# Refining a nanobody against a MarR family regulator

The target is a DNA-binding transcriptional regulator of the MarR family, from Pseudomonadota. Its site is largely helical, with adjoining loops, and mixes hydrophobic and charged side chains. Every structure and binding change here comes from a computational model, not from measurement.

Target: MTSTSTFPTVLRELLRTHQAFLAYAATHVHTLDLTLPQYDIIITLGDTPGMTFKKLGEKTLITKGTLTGVISRLEDKGLVQRVASETDGRSQIVRLTATGEALYERTFPEHLVFINRIFNDYSPEDVENLESALLRLHETVTTLRSNGSGKLADETDE

Starting nanobody: QVQLQESGGGLVQAGGSLRLSCAASGTLFRISFMGWYRQAPGKERELVAGIFSSGKINYADSVKGRFTISRDNAKNTVYLQMNSLKPEDTAVYYCAVIDRGGDHFFDFSLYWGQGTQVTVSS

Predicted starting complex, target first:
Amino acid sequence: MTSTSTFPTVLRELLRTHQAFLAYAATHVHTLDLTLPQYDIIITLGDTPGMTFKKLGEKTLITKGTLTGVISRLEDKGLVQRVASETDGRSQIVRLTATGEALYERTFPEHLVFINRIFNDYSPEDVENLESALLRLHETVTTLRSNGSGKLADETDE
Amino acid sequence: QVQLQESGGGLVQAGGSLRLSCAASGTLFRISFMGWYRQAPGKERELVAGIFSSGKINYADSVKGRFTISRDNAKNTVYLQMNSLKPEDTAVYYCAVIDRGGDHFFDFSLYWGQGTQVTVSS
């Protein structure tokens, strides 16, 4: 039975759903004269004292790529600033400016309404089931990457 | 697991007052935003009032001067005092909480309450 699953359809639908979500979220963000990577940085930095480039890269949901370029564009817009780290004078902290924080506070609650429309026809149970399935898959992939040896088969979840 | 306990809704005559409360409990790290949204039948859910951990407060234009949001950080509770209520304030009111969790893979966790009905009769 070699034809039953040579490329799992679940992985295809995961990738298609991610791309569809990004496209949907971008429609609201573009009305703010921002790109989606720019807004991802704004909401990640919102209501924080700022963070290093490394930490910011780890926390963004959309952008893992050329973070420096996105930050520079936000600086040009006056929305973020770089400051020297108080704990490590050689590293830099990226944080929102007062203008950037005001933009976050003005736009993020409305952005949540826009995103919530995705789930208008979902019951709470539907959302919970979807979340649980995605979490289980994420844990499996993360475990395999950490082990490097394929020891997942020996792991028991009691 | 995080739970939001909403209370204070009900039926009230125009011009009256209600006070909503929402207590967040469970595994919370740092609540960065607490707010109230409302949804009337056939309409989109809209922000009514929100308070950030910075103390910054946002109100919808339609409720400014009539509604007051406040937060008790020791109890992880947000309140909405609704005065001078109008029939157009009739909706299900939902609490929303953003927690900036300790898990380095997430920048926030968003929780919604089940909603509490507010009905304002003329």

Numbering runs sequentially along each chain, without an antibody scheme. Residues belong to the nanobody unless marked as the target's. Each step is compared with the parent sequence, the best design so far.

## Step 1: Lys56Arg and Phe105Tyr

One would expect this variant to bind more tightly than the starting nanobody. In CDR2, Arg56 adds a salt bridge to target Glu105, against which lysine only packed. In CDR3, Phe105 merely grazed target Leu61, whereas Tyr105 packs against target Ile43 and His111 and hydrogen-bonds to the histidine. Either change could explain the gain, and both enter the parent sequence.

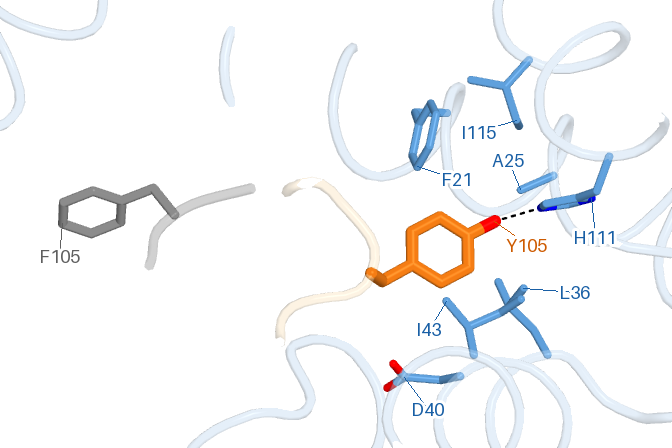
Phe105Tyr near target Ile43 and His111, with the old binder laid onto the new pose (old side chain gray, new orange, target blue). Each close-up shows one of several predicted models, with close polar atoms joined by dashes; some don't hold up in repeat predictions, and the text doesn't count them.

## Step 2: Ser32Tyr and Phe52Tyr

The predicted effect on binding is negative. Tyr32 in CDR1 packs against target Tyr104, which serine hardly reached. Tyr52 in CDR2 keeps phenylalanine's packing and adds a hydrogen bond to the backbone of target Glu105. However, Arg30 and Arg100 each lose a hydrogen bond to the target backbone, perhaps outweighing these additions. The pair is dropped.

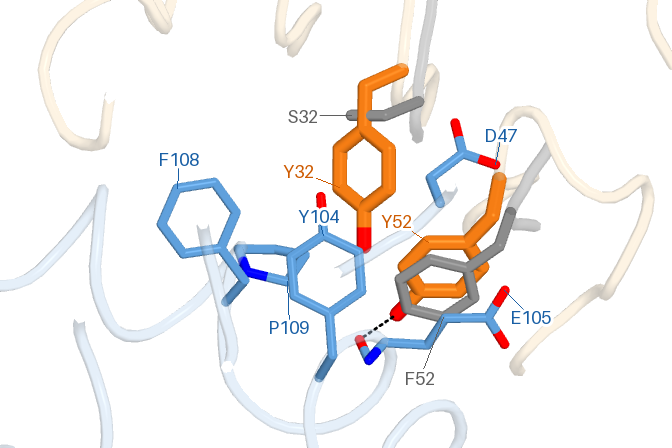
Ser32Tyr and Phe52Tyr beside target Tyr104, Glu105 and Pro109.

## Step 3: Phe33Ile and Ser54Lys

Calculations indicate that these changes strongly disfavor complex formation. Ile33 in CDR1 still rests on target Pro109, but Lys54 in CDR2 gives up serine's hydrogen bond to target Glu105 and gains no salt bridge. Arg30 also loses its salt bridge to target Asp47. Nearby acids evidently do not guarantee lysine a partner. Neither change stays.

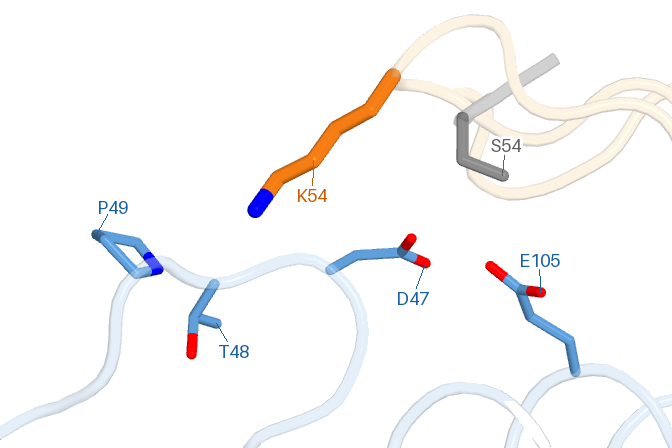
Ser54Lys near target Asp47, Thr48 and Glu105.

## Step 4: Ile57Thr and Phe106Leu

Predicted affinity improves over the parent sequence. Position 57 in CDR2 has no steady contact either way. In CDR3, Leu106 keeps phenylalanine's contact with target Phe21 but loses target Leu61, while Tyr105 picks up target Tyr39. These contacts do not readily explain the gain. Both changes carry forward.

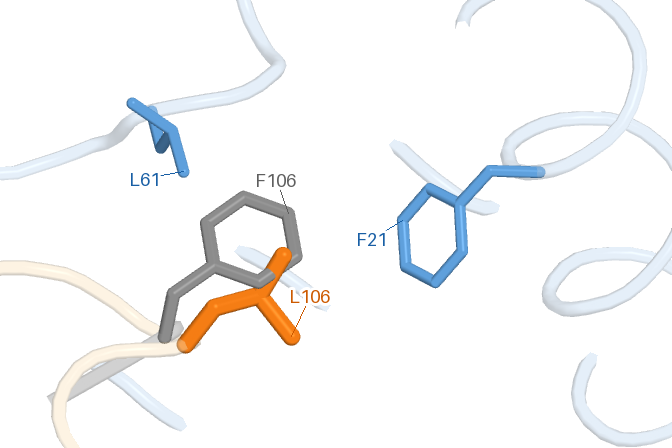
Phe106Leu beside target Phe21 and Leu61.

## Step 5: Ser32Asn and Phe33Trp

Modelled in the complex, this variant seems a weaker binder. Asn32 gains a hydrogen bond to target Tyr104, and Trp33 packs on target Pro109 as phenylalanine did. Yet Ser54 loses target Glu105 and Leu110 loses target Leu112, suggesting that the bulkier pair disturbs the fit elsewhere. The parent sequence stands.

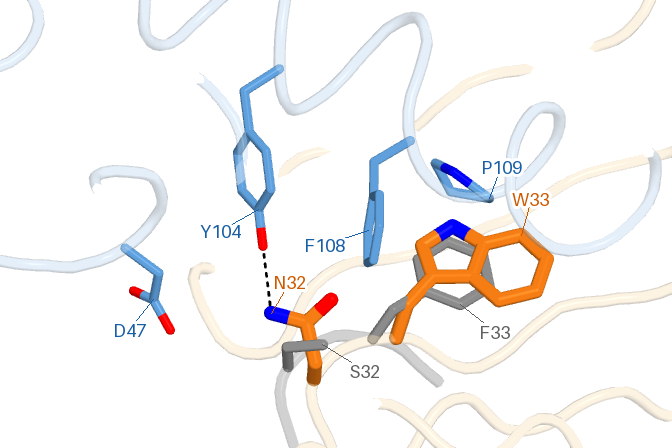
Ser32Asn and Phe33Trp near target Tyr104 and Pro109.

## Step 6: Phe33Arg and Leu110His

This variant probably binds far more loosely, according to the model. Arg33 only brushes target Pro109. In CDR3, Leu110 lay against target Leu112, Val113 and Asn116, but histidine makes no steady contact. The pose shifts, plausibly because two hydrophobic supports turn polar together. Both are discarded.

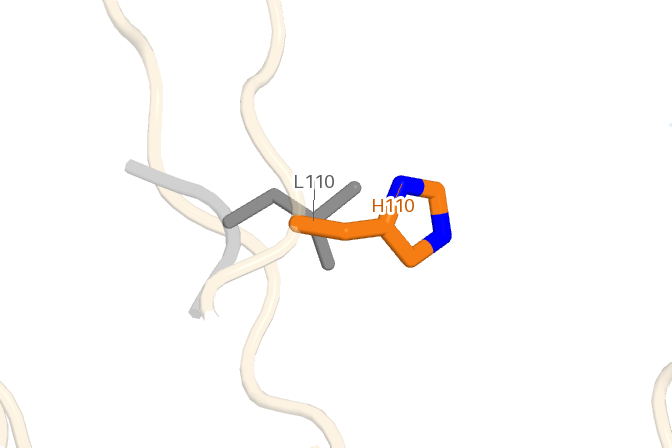
Leu110His, with the old binder laid onto the new pose.

## Step 7: Arg56Tyr and Leu110Phe

One would expect much weaker binding from this pair. Tyr56 packs against target Glu105 but cannot replace arginine's salt bridge. Phe110 touches only target Leu112, losing target Val113 and Asn116, so hydrophobicity alone may not suffice here. Neither is kept.

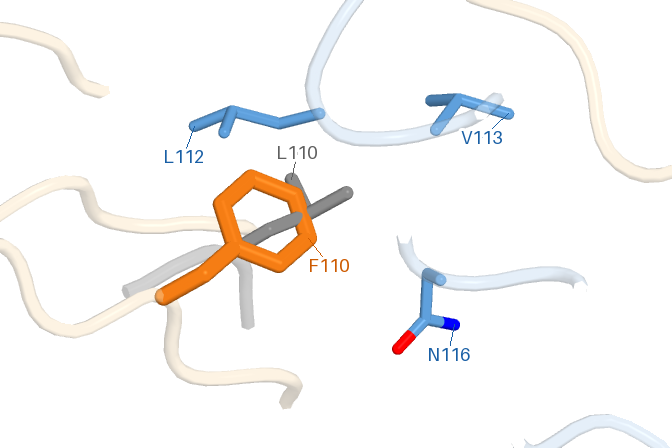
Leu110Phe beside target Leu112, Val113 and Asn116.

## Step 8: Tyr105Trp and Leu106Ser

The computed effect on binding is negative. Trp105 abandons tyrosine's contacts, including the hydrogen bond to target His111, and lies against target Leu61 instead. Ser106 loses target Phe21, and the pose shifts. The larger ring may fit poorly, while serine offers little hydrophobic surface. The parent sequence is unchanged.

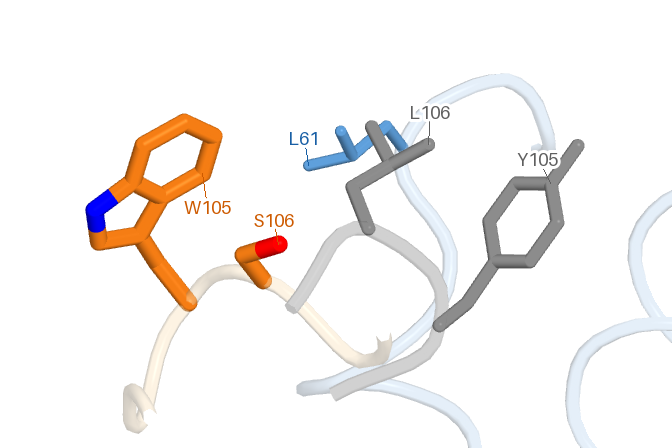
Tyr105Trp and Leu106Ser with target Leu61, the old binder laid onto the new pose.

## Step 9: His104Gly and Leu106Phe

Calculations indicate that this pair favors complex formation. Gly104 in CDR3 surrenders histidine's packing on target Lys59 and Leu61 and its hydrogen bond to that lysine's backbone. The restored Phe106 covers target Phe21, Leu61 and Ile62, where leucine reached only the first. Ser32, Phe33 and Phe52 also gain contact with target Phe108. Glycine may let the loop settle around the ring, though its contribution is not isolated. Both join the parent sequence.

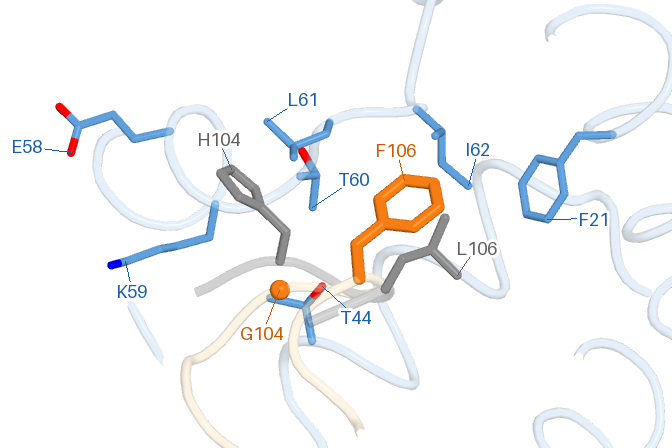
His104Gly and Leu106Phe near target Phe21, Lys59, Leu61 and Ile62.

## Step 10: Arg30Asn and Leu110Ser

Predicted affinity falls sharply. In CDR1, Arg30 held target Asp47 through a salt bridge and a backbone hydrogen bond, and neutral Asn30 retains neither. Ser110 touches target Leu112 instead of target Val113 and Asn116. Either loss could be costly, and the pair is set aside.

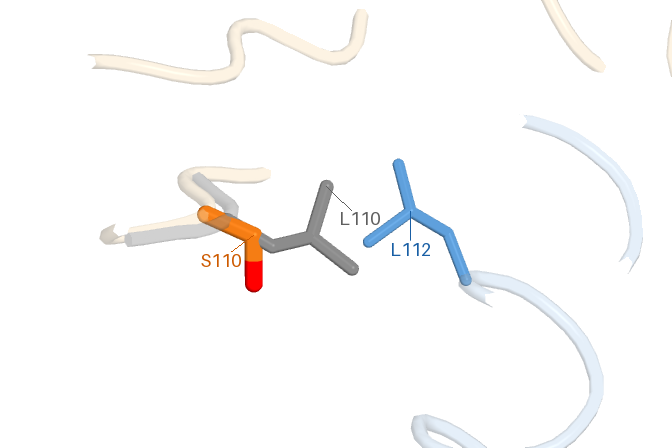
Leu110Ser beside target Leu112, with the old binder laid onto the new pose.

## Step 11: Phe108Tyr and Leu110Asp

In the modelled complex, this appears a much weaker binder. Tyr108 in CDR3 keeps target Phe108 and Leu112 but loses phenylalanine's contacts with target Ile43 and Tyr104. Asp110 hydrogen-bonds to target Asn116 but leaves target Val113. Polar groups probably suit this hydrophobic patch poorly. Neither change is retained.

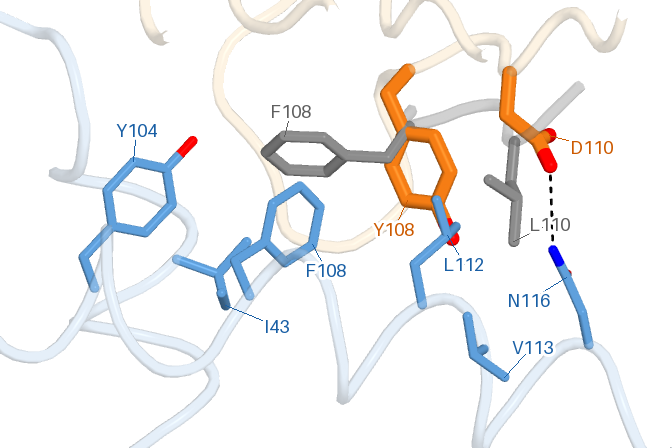
Phe108Tyr and Leu110Asp among target Ile43, Phe108, Leu112 and Asn116.

## Step 12: Phe52Val and Tyr105Arg

Modelled binding is probably indistinguishable from that of the parent sequence. Val52 loses target Pro109 but keeps target Glu105 and Phe108. Arg105 trades tyrosine's packing on target Phe21 and Ile62 for a salt bridge to target Asp40, and still hydrogen-bonds to target His111. Gains and losses may cancel. The parent sequence stays.

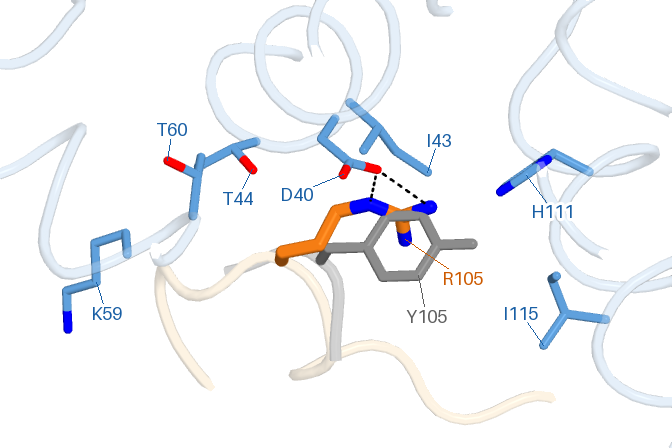
Tyr105Arg near target Asp40, Ile43 and His111.

## Step 13: Phe52Ser and Asp103Glu

One would expect this variant to bind about as tightly as the parent sequence. Ser52 gives up nearly all the ring's packing. In CDR3, the longer Glu103 keeps aspartate's salt bridge to target Lys59 and adds one to target Lys55. Either the ring matters little or the extra bridge compensates. Neither is adopted.

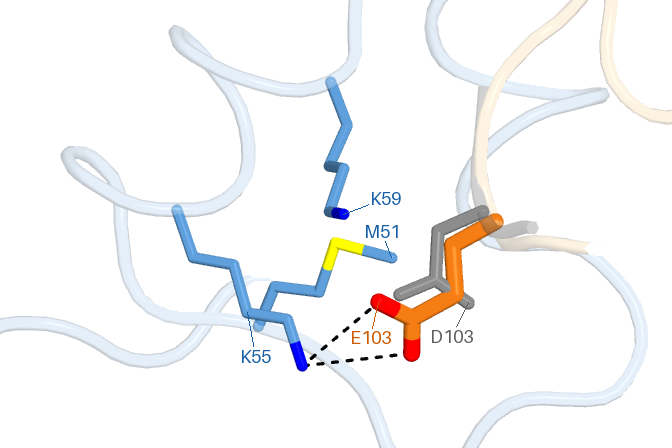
Asp103Glu beside target Met51, Lys55 and Lys59.

## Step 14: Arg100Tyr and Phe108Arg

The predicted effect is strongly negative. In CDR3, Arg100 hydrogen-bonded to the backbone of target Ile43, Thr44 and Gly46, whereas tyrosine reaches target Gly46 and Asp47. Arg108 takes over some of those bonds but retains only target Phe108 from phenylalanine's packing partners. Polar bonds seem a poor exchange for that packing, and both changes are dropped.

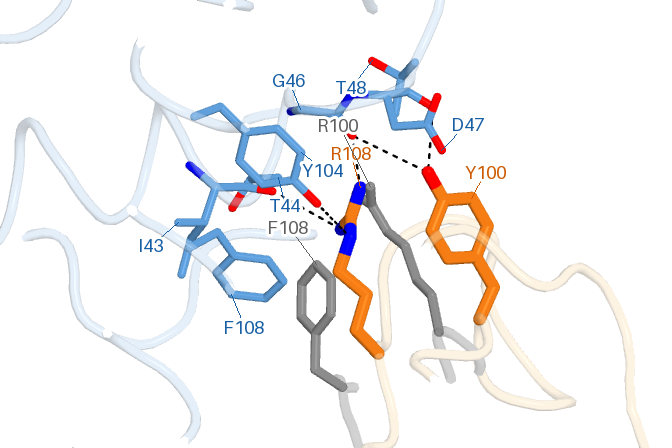
Arg100Tyr and Phe108Arg near target Ile43, Gly46, Asp47 and Phe108.

## Step 15: Phe33Trp and Phe108Trp

Calculations indicate that these changes disfavor binding. Trp33 keeps target Pro109 but loses target Phe108, while Trp108 loses target Ile43 and Tyr104. The larger rings reach fewer partners, suggesting a poorer fit. Neither is kept.

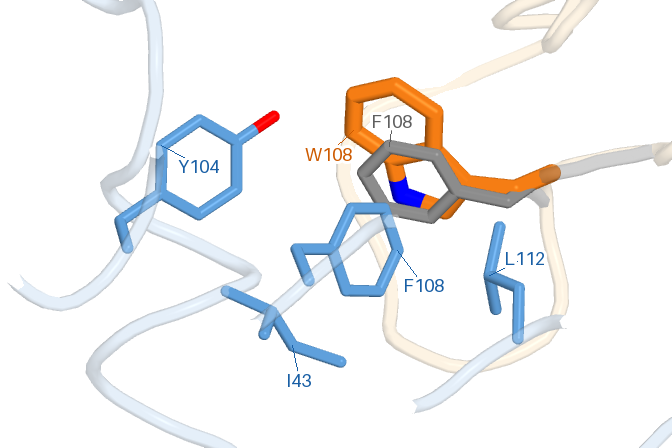
Phe108Trp among target Ile43, Tyr104, Phe108 and Leu112.

## What this target wants

The best design, from step 9, carries Lys56Arg, Ile57Thr, His104Gly and Phe105Tyr. It is predicted to bind far better than the starting nanobody, with a confidently modelled interface.

Final nanobody: QVQLQESGGGLVQAGGSLRLSCAASGTLFRISFMGWYRQAPGKERELVAGIFSSGRTNYADSVKGRFTISRDNAKNTVYLQMNSLKPEDTAVYYCAVIDRGGDGYFDFSLYWGQGTQVTVSS

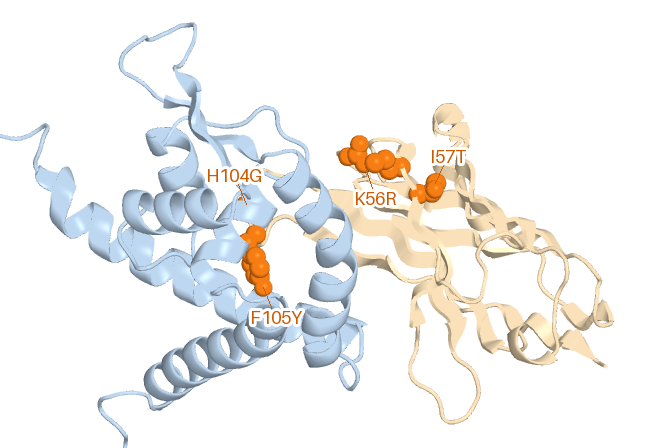
The final complex, with the target pale blue, the nanobody pale orange and changed side chains as orange spheres.

The predictions favor a hydrophobic center, with Phe33, Ile98, Phe108 and Leu110 covering target Phe108, Pro109, Leu112 and Val113. Beside it, they favor Phe106 accompanied by Gly104, and a residue at 105 that can both pack on target Ile43 and hydrogen-bond to target His111.

Around these, they favor matched polar partners: Arg30 for target Asp47, Ser54 and Arg56 for target Glu105, an acid at 103 for target Lys59, and Arg100 for the target backbone. Position 52 appears to tolerate smaller residues.

Because changes came in pairs, individual assignments remain inferences. Still, the predictions argue against enlarging position 32 or replacing Phe33, Phe108 or Leu110. They also warn against disturbing the hydrogen bond from framework Tyr37 to target Glu110, which disappears in every variant with a large predicted loss.